# Editing a minibinder against a MaoC family dehydratase domain

The target is a MaoC family dehydratase N-terminal domain-containing protein from a Deltaproteobacteria bacterium.

Target sequence: MAVTAPYKQLIGRSTDPVMMEVEKGQIRRFAAAIGEDGAIHYDEALAKEAGFTSLVGPPTFASALHTTAGLYDELGLDDSNIMHAEEEYEYFRPIVAGDEINVTHAIADIYDKQTPTGSLVFVVIETRGNDTKGRPVFKGRRVLVELKRD

Starting binder: EIRIFDFFLSGKAKIEPVDKDDDHELTVYLYENQFGQPVFAVALLNLKTKRMKVRSIFADTAEEAIEIFKEKIS

Co-folded model of the target and the binder:
Amino acid sequence: MAVTAPYKQLIGRSTDPVMMEVEKGQIRRFAAAIGEDGAIHYDEALAKEAGFTSLVGPPTFASALHTTAGLYDELGLDDSNIMHAEEEYEYFRPIVAGDEINVTHAIADIYDKQTPTGSLVFVVIETRGNDTKGRPVFKGRRVLVELKRD
Amino acid sequence: EIRIFDFFLSGKAKIEPVDKDDDHELTVYLYENQFGQPVFAVALLNLKTKRMKVRSIFADTAEEAIEIFKEKIS
Repeated sequence: MAVTAPYKQLIGRSTDPVMMEVEKGQIRRFAAAIGEDGAIHYDEALAKEAGFTSLVGPPTFASALHTTAGLYDELGLDDSNIMHAEEEYEYFRPIVAGDEINVTHAIADIYDKQTPTGSLVFVVIETRGNDTKGRPVFKGRRVLVELKRD
Repeated sequence: EIRIFDFFLSGKAKIEPVDKDDDHELTVYLYENQFGQPVFAVALLNLKTKRMKVRSIFADTAEEAIEIFKEKIS
């Protein structure tokens, strides 16, 4: 019997949008933490000289915009047992400080694979970030794996 | 507080700019996941449109991660 059978009805489940304000301090701390040293992530004057309205989020910055914690609870997922199999983003424009982004997460798929010690449950989550006028800023896709022991 | 590094950055990060031509810039980041395993993030920036694709890649080296990334986006 498939471990995911009770959860498949959650496919298509989407969170309510959460408005995320992108702040300069967030971008600076994220850039420092990942070792990004490009001036456009730290110095607003240099970012403006480069043609941006403010500090630019580094390429992986979308990972910092909101969590799916409520969605994980509905799935019965335990953060301590979750592995990241895949993560990807596409940006339609750069994220900059001062942006207001409505972020939504949706369950795109749930499936399992059997192992000798239990089941691996795969959850595919799609993320969309839109501006306050509904225009796309980024989209993301994450594949999470949980080992469910017998 | 926002959990900034839940999926890419449960560890130290390193930036390795790798390649650039007139149209594209490719950058590689090295992260550790929550289990201490190396994970690369490869980013391809279109310099004309400013669109960007980023993907996590499990690989032993940056060169391998770049090869896998290029295959996945081709």

All structures and changes in binding described here are computed predictions, not measurements.

## Round 1: valine 54 to serine

Computed binding goes down sharply. The binder's Val54 packs against target Pro59 and shares a backbone hydrogen bond with target Tyr89, whereas the serine variant cannot be placed reliably on the target. Serine keeps the same backbone groups, so the likely cost is losing a greasy, strand-favoring side chain. The starting binder remains the working design.

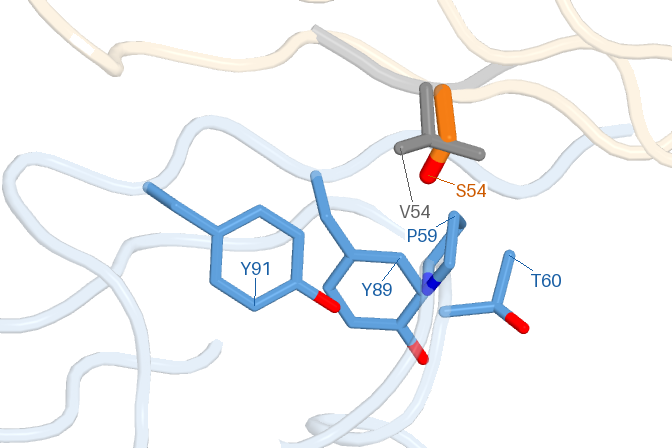
Valine 54 to serine near target Pro59, Thr60, Tyr89 and Tyr91, with the old side chain gray, the new one orange and target residues blue. In every panel, a dashed line is a polar contact in that particular model; the text follows the consensus of the predictions, so the two can differ.

## Round 2: phenylalanine 7 to leucine, tyrosine 29 to leucine, glutamine 34 to tryptophan, lysine 53 to isoleucine

This variant badly underperforms in silico and is dropped. With no trustworthy complex to inspect, blame cannot be assigned. One suspect is the loss of binder Tyr29, whose ring rests on target Ile34 and Pro59 and which hydrogen-bonds to target Glu36. Leucine has no hydroxyl to offer.

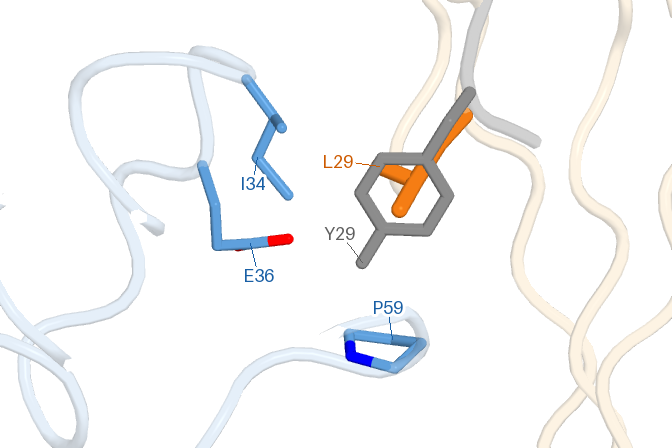
Tyrosine 29 to leucine, with target Ile34, Glu36 and Pro59.

## Round 3: isoleucine 15 to arginine

Predicted binding is essentially unchanged, so isoleucine stays. Binder Ile15 leans on target Glu36. Arginine might seem a natural partner for that acid, but it forms no lasting contact with the target.

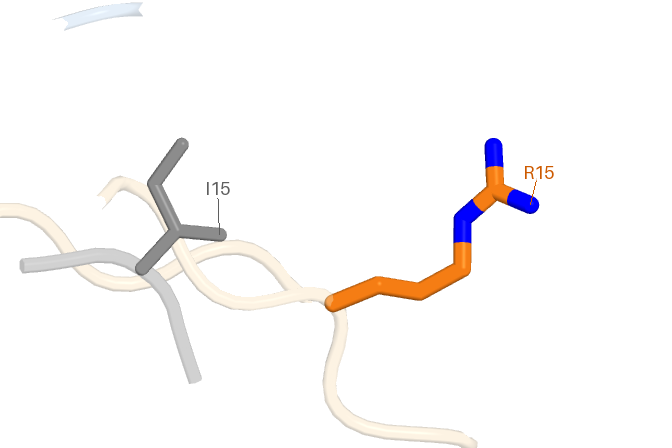
Isoleucine 15 to arginine, with the old binder overlaid on the new pose and no target residue near enough to draw.

## Round 4: glutamate 1 to serine, lysine 14 to arginine

The pair is expected to enhance affinity, and both edits enter the working design. Binder Glu1 has no stable contact, but Ser1 touches and hydrogen-bonds to target Asp79. Removing a negative charge near that acid plausibly helps. Binder position 14 stays off the target, though its edit may still contribute. Elsewhere, binder Leu9 gains packing on target Ala64, and binder Val54 on target Tyr91.

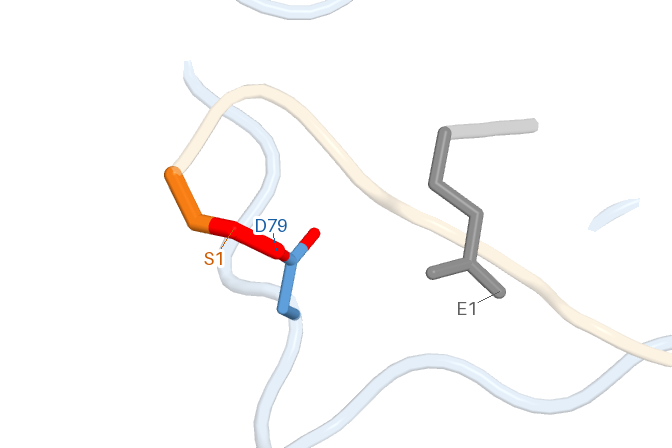
Glutamate 1 to serine beside target Asp79, with the old binder overlaid on the new pose.

## Round 5: isoleucine 2 to asparagine, arginine 3 to proline, aspartate 6 to glycine, proline 17 to lysine

Computed binding goes up, and all four edits are kept. Binder Arg3 only grazes target Asp79, whereas Pro3 packs against it and makes a backbone hydrogen bond to target His84. Binder Gly6 brushes target Ser63, His66 and Arg142, while Asn2 and Lys17 find no steady partner. Binder Phe7 loses its packing on target Glu87. Proline's rigidity and glycine's freedom may help the loop settle, but neither is tested alone.

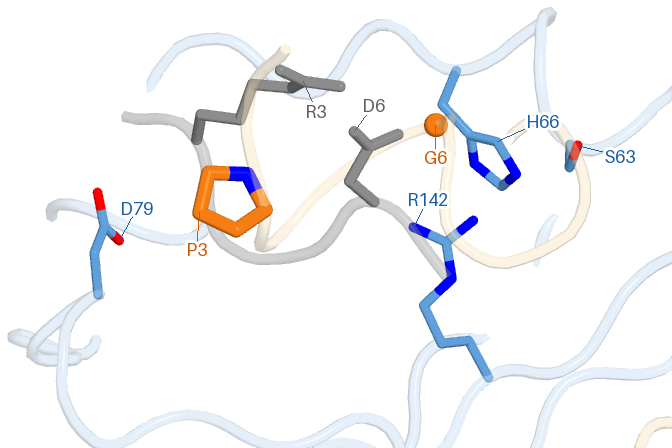
Aspartate 6 to glycine and arginine 3 to proline near target Ser63, His66, Asp79 and Arg142, with the old binder overlaid on the new pose.

## Round 6: phenylalanine 7 to tyrosine, arginine 14 to histidine

The variant performs about equally in silico and is not adopted. Binder Phe7 just skims target Ser63, while Tyr7 lies against target His84, Ala85 and Glu87 and hydrogen-bonds to the Glu87 backbone. Binder His14 remains marginal. Binder Phe58 loses its packing on target Ala85, which may offset the gains.

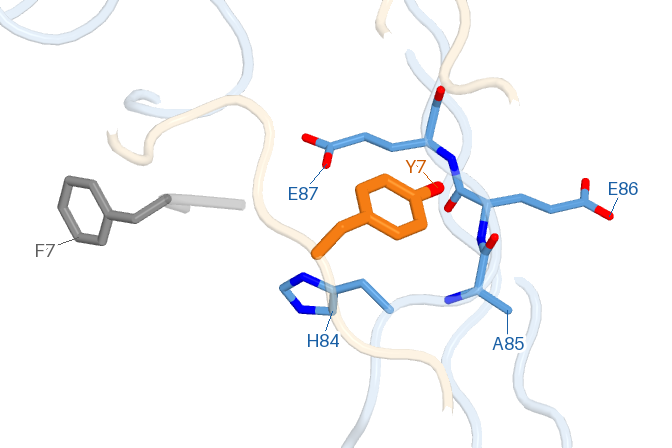
Phenylalanine 7 to tyrosine along target His84 to Glu87, with the old binder overlaid on the new pose.

## Round 7: phenylalanine 7 to isoleucine, tyrosine 29 to phenylalanine, methionine 52 to arginine, phenylalanine 58 to aspartate

Predicted binding is greatly reduced, no dependable pose emerges, and the set is discarded. Binder Met52 packs on target Pro59 and Tyr91, and binder Phe58 on target Ala85, so two greasy contacts are traded for charges. The binder's Tyr29 hydroxyl also disappears. Any of these could matter.

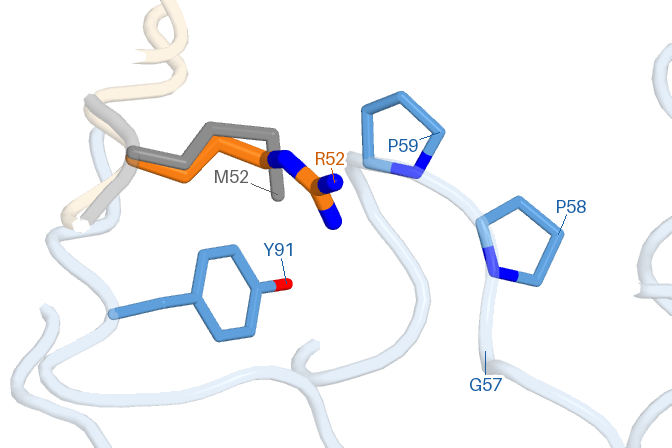
Methionine 52 to arginine near target Gly57, Pro58, Pro59 and Tyr91.

## Round 8: leucine 9 to alanine, lysine 53 to phenylalanine, valine 54 to alanine, arginine 55 to glutamate

By the model, this variant is far less likely to bind, and it is set aside. Binder Arg55 forms salt bridges with target Glu86 and Glu88, whereas Glu55 puts a like charge beside both. Binder Ala54 keeps its backbone bond but no longer packs on target Pro59, and Ala9 loses leucine's hold on target Thr60 and Glu87. Binder Phe53 covers more of the target strand than lysine, apparently not enough to compensate.

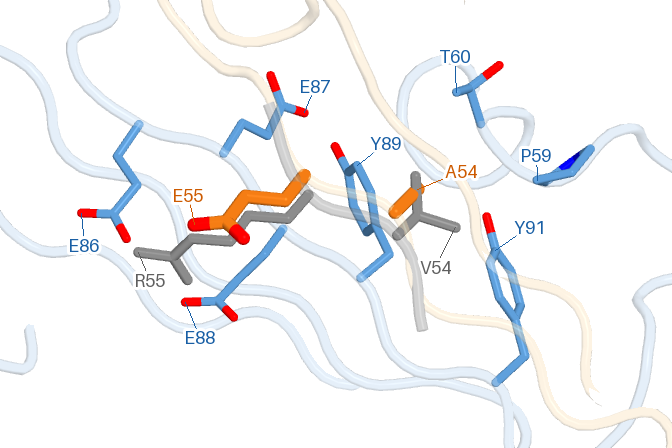
Valine 54 to alanine and arginine 55 to glutamate, with target Pro59, Glu86, Glu88 and neighbors.

## Round 9: glycine 6 to tryptophan, tyrosine 29 to lysine

Computed binding goes down, so neither edit is kept. Binder Lys29 makes a salt bridge with target Glu36 but gives up tyrosine's packing on target Ile34 and Pro59. Several nearby packing contacts vanish too, and binder Trp6 finds no stable partner. The salt bridge seems insufficient to cover these losses.

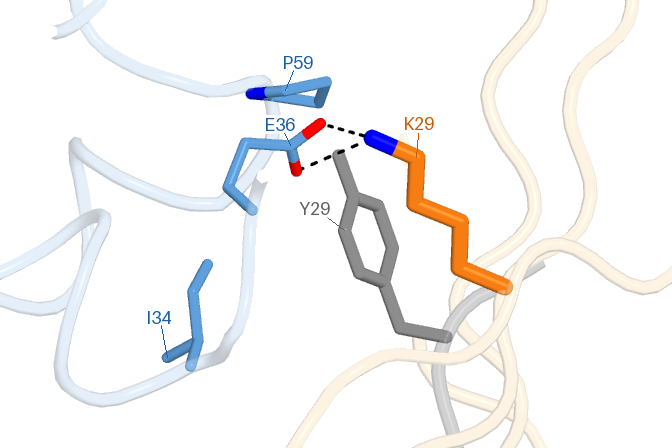
Tyrosine 29 to lysine, with target Ile34, Glu36 and Pro59.

## Round 10: methionine 52 to phenylalanine, arginine 55 to asparagine

These edits are expected to reduce affinity severely and are dropped. The model finds no convincing complex. Binder Asn55 lacks the charge that pairs arginine with target Glu86 and Glu88, and a rigid ring may fit against target Pro59 and Tyr91 less well than the binder's flexible Met52.

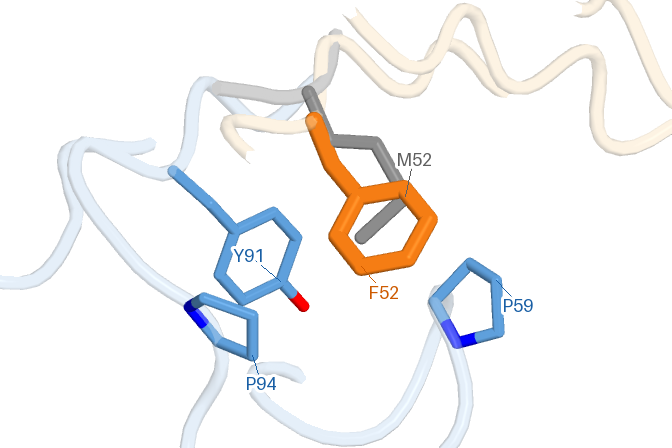
Methionine 52 to phenylalanine near target Pro59, Tyr91 and Pro94.

## Round 11: isoleucine 15 to leucine

Predicted binding is improved, and leucine joins the working design. Binder Ile15 packs on target Glu36, while Leu15 only brushes target Ile34 through Asp37, so local contacts do not explain the gain. The benefit may be indirect: binder Ile4 and Phe8 gain backbone hydrogen bonds to target Tyr72 and Glu87 respectively, and binder Phe7 now packs on target Ala85.

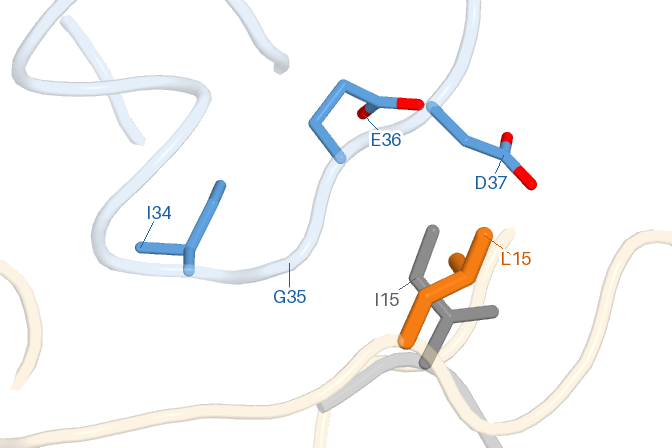
Isoleucine 15 to leucine beside target Ile34, Gly35, Glu36 and Asp37.

## Round 12: phenylalanine 7 to leucine

Computed binding holds level, and phenylalanine stays. Binder Leu7 loses the contact with target Ala85 but retains packing on target His84 and the backbone bond to target Glu87. An aromatic ring appears dispensable here.

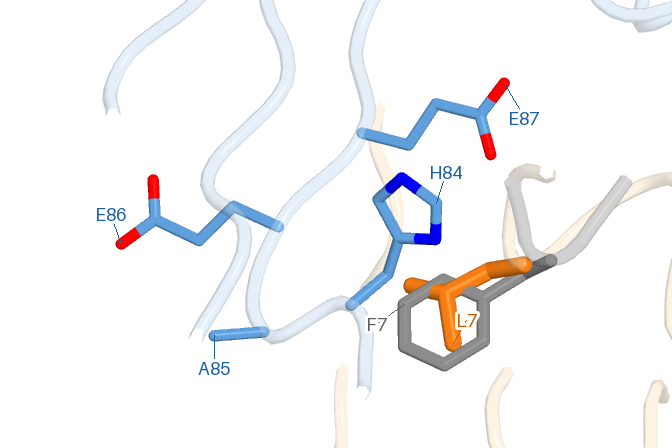
Phenylalanine 7 to leucine along target His84 to Glu87.

## Round 13: phenylalanine 8 to isoleucine, tyrosine 29 to glutamate, phenylalanine 35 to methionine, phenylalanine 58 to leucine

The set heavily underperforms in silico and is discarded. Binder Phe8 packs against target Thr60, Glu87 and Tyr89, whereas Ile8 hardly reaches the surface. Binder Glu29 replaces a hydrogen bond to target Glu36 with likely repulsion. Binder Met35 still rests on target Met83, and Leu58 loses an already faint contact, so the first two edits are the stronger suspects.

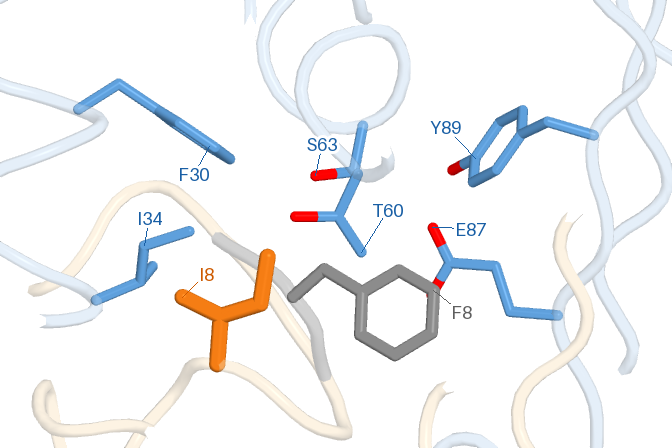
Phenylalanine 8 to isoleucine among target Phe30, Ile34, Thr60, Ser63, Glu87 and Tyr89.

## Round 14: alanine 13 to leucine

The variant is less likely to bind, by the model, so alanine stays. Binder Leu13 still packs on target Ile34 and adds a backbone hydrogen bond to it. However, binder Tyr29 and Tyr31 both lose their packing on that residue, suggesting that the larger side chain crowds them out.

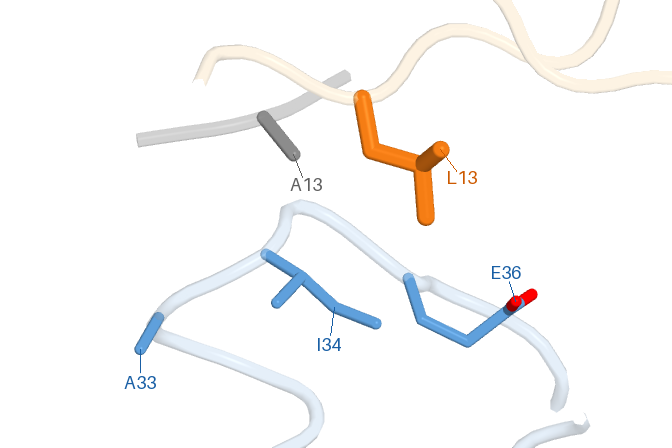
Alanine 13 to leucine near target Ala33, Ile34 and Glu36.

## Round 15: phenylalanine 35 to leucine

Predicted binding is about the same, and the edit is not kept. Either binder side chain packs on target Met83, and with leucine, binder Gln34 does too. Hydrophobic contact seems sufficient without a ring.

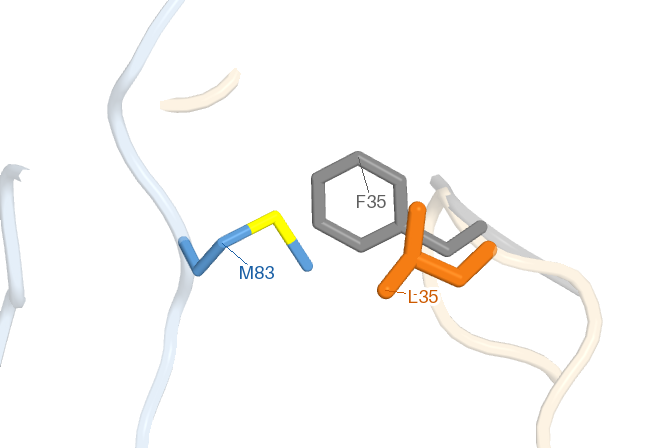
Phenylalanine 35 to leucine against target Met83.

## Round 16: glycine 6 to tyrosine, lysine 12 to aspartate, tyrosine 29 to phenylalanine, phenylalanine 35 to leucine

Computed binding goes down steeply, with no credible pose, and the set is dropped. Binder Leu35 is tolerated alone, which points toward the other edits. Bulk at binder position 6 could disrupt glycine's backbone bond to target His84, and binder Phe29 cannot supply tyrosine's hydrogen bond to target Glu36. Binder Lys12 has only a glancing contact to lose.

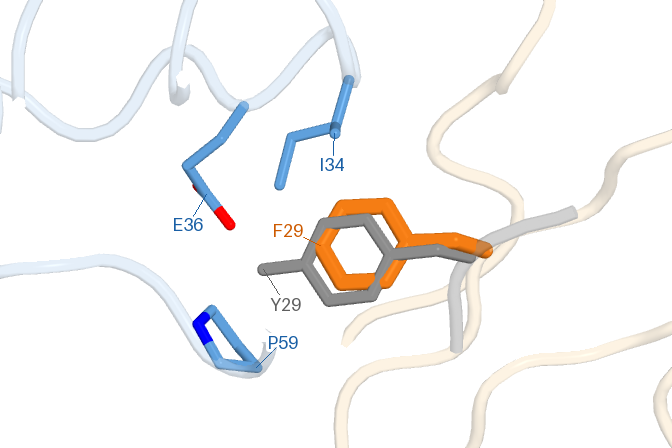
Tyrosine 29 to phenylalanine, with target Ile34, Glu36 and Pro59.

## Round 17: phenylalanine 8 to glutamine, alanine 41 to leucine

Predicted binding is much reduced, so the working design stands. The binder shifts, and its Gln8 hydrogen-bonds to target His84, leaving phenylalanine's site by target Thr60, Glu87 and Tyr89. Binder Leu41 presses on Thr60, which alanine scarcely reaches, while binder Phe7 loses its packing. Either the missing ring or the added bulk could drive the shift.

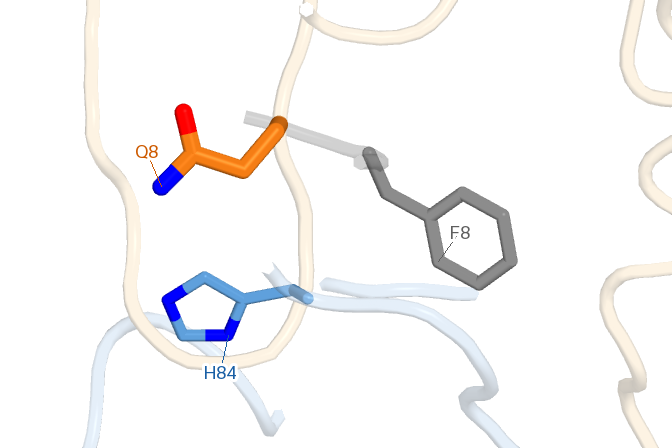
Phenylalanine 8 to glutamine beside target His84, with the old binder overlaid on the new pose.

## Round 18: phenylalanine 5 to glutamine, phenylalanine 7 to leucine, tyrosine 29 to tryptophan, alanine 41 to proline

A large reduction in affinity is expected, and none of the edits is kept. The pose moves. Binder Gln5 loses phenylalanine's packing on target His66 and its backbone bond to target Arg142, and Leu7 retains only its packing on target His84. Binder Trp29 still bonds to target Glu36 but leaves target Ile34. Binder Pro41 changes little in contact, though proline may disturb its strand.

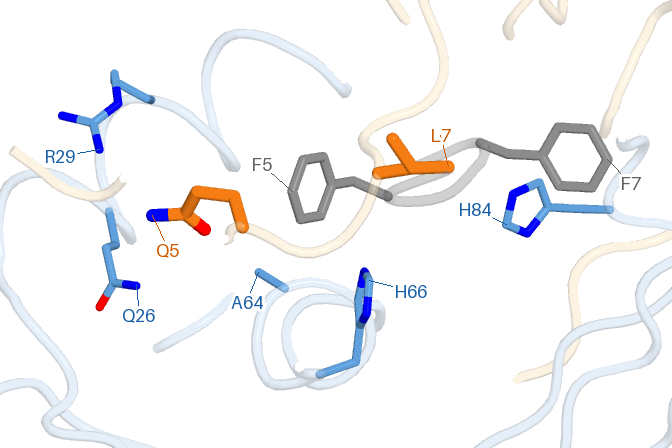
Phenylalanine 7 to leucine and phenylalanine 5 to glutamine near target Ala64, His66 and His84, with the old binder overlaid on the new pose.

## Round 19: phenylalanine 5 to tyrosine

Computed binding is effectively unchanged, and phenylalanine stays. Binder Tyr5 preserves the packing on target His66 and also reaches target Thr67, but lacks the backbone bond to target Arg142. The trade appears even.

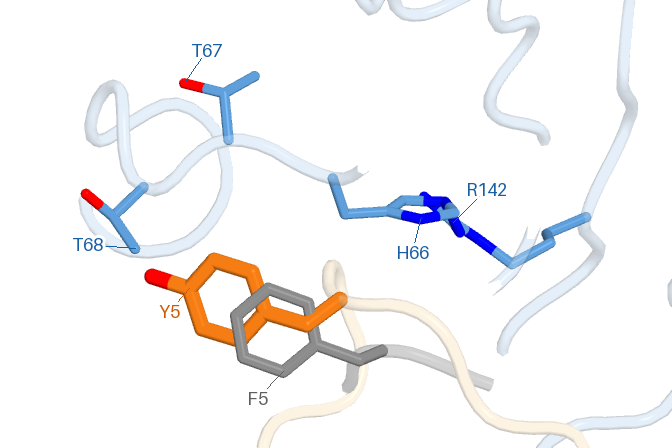
Phenylalanine 5 to tyrosine near target His66, Thr67, Thr68 and Arg142.

## What the predictions favor

The best design comes from round 11 and includes the edits from rounds 4 and 5. It far outperforms the starting binder in silico, with a confidently modelled interface.

Final binder: SNPIFGFFLSGKARLEKVDKDDDHELTVYLYENQFGQPVFAVALLNLKTKRMKVRSIFADTAEEAIEIFKEKIS

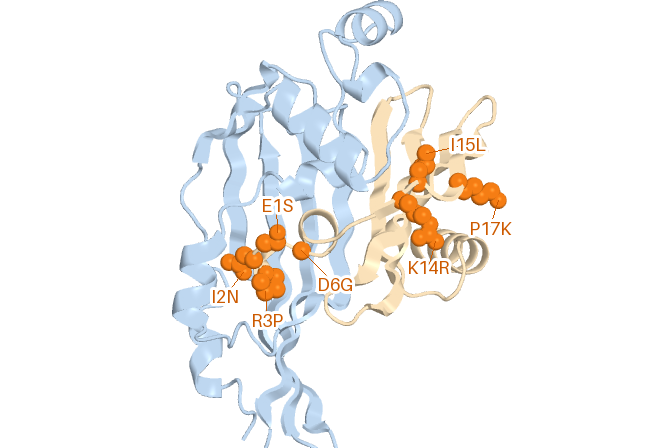
The final complex, with the target pale blue, the binder pale orange and side chains that differ from the start as orange spheres.

The predictions favor a binder strand, residues 52 to 56, paired through its backbone with target Glu87, Tyr89 and Tyr91. It needs hydrophobic side chains facing target Pro59 and Tyr91, with binder Val54 the clearest case and Met52 a probable one. Binder Arg55 supplies a positive charge opposite target Glu88.

Around target Ile34 and Glu36, the model prefers a small binder residue at 13, leucine at 15 and tyrosine at 29, which combines packing with a hydrogen bond. Every replacement of Tyr29 lowers predicted binding, although always alongside other edits.

The binder's N-terminal loop appears to need backbone hydrogen bonds to target Tyr72, His84, Glu87 and Arg142, with glycine at 6, phenylalanine at 8 and leucine at 9. There is more latitude at binder position 5, which accepts tyrosine, and at 7 and 35, which accept leucine.

The predictions argue against acids facing target Glu36, Glu86 or Glu88, bulk at binder positions 6 and 13, and small or polar replacements for the hydrophobic anchors.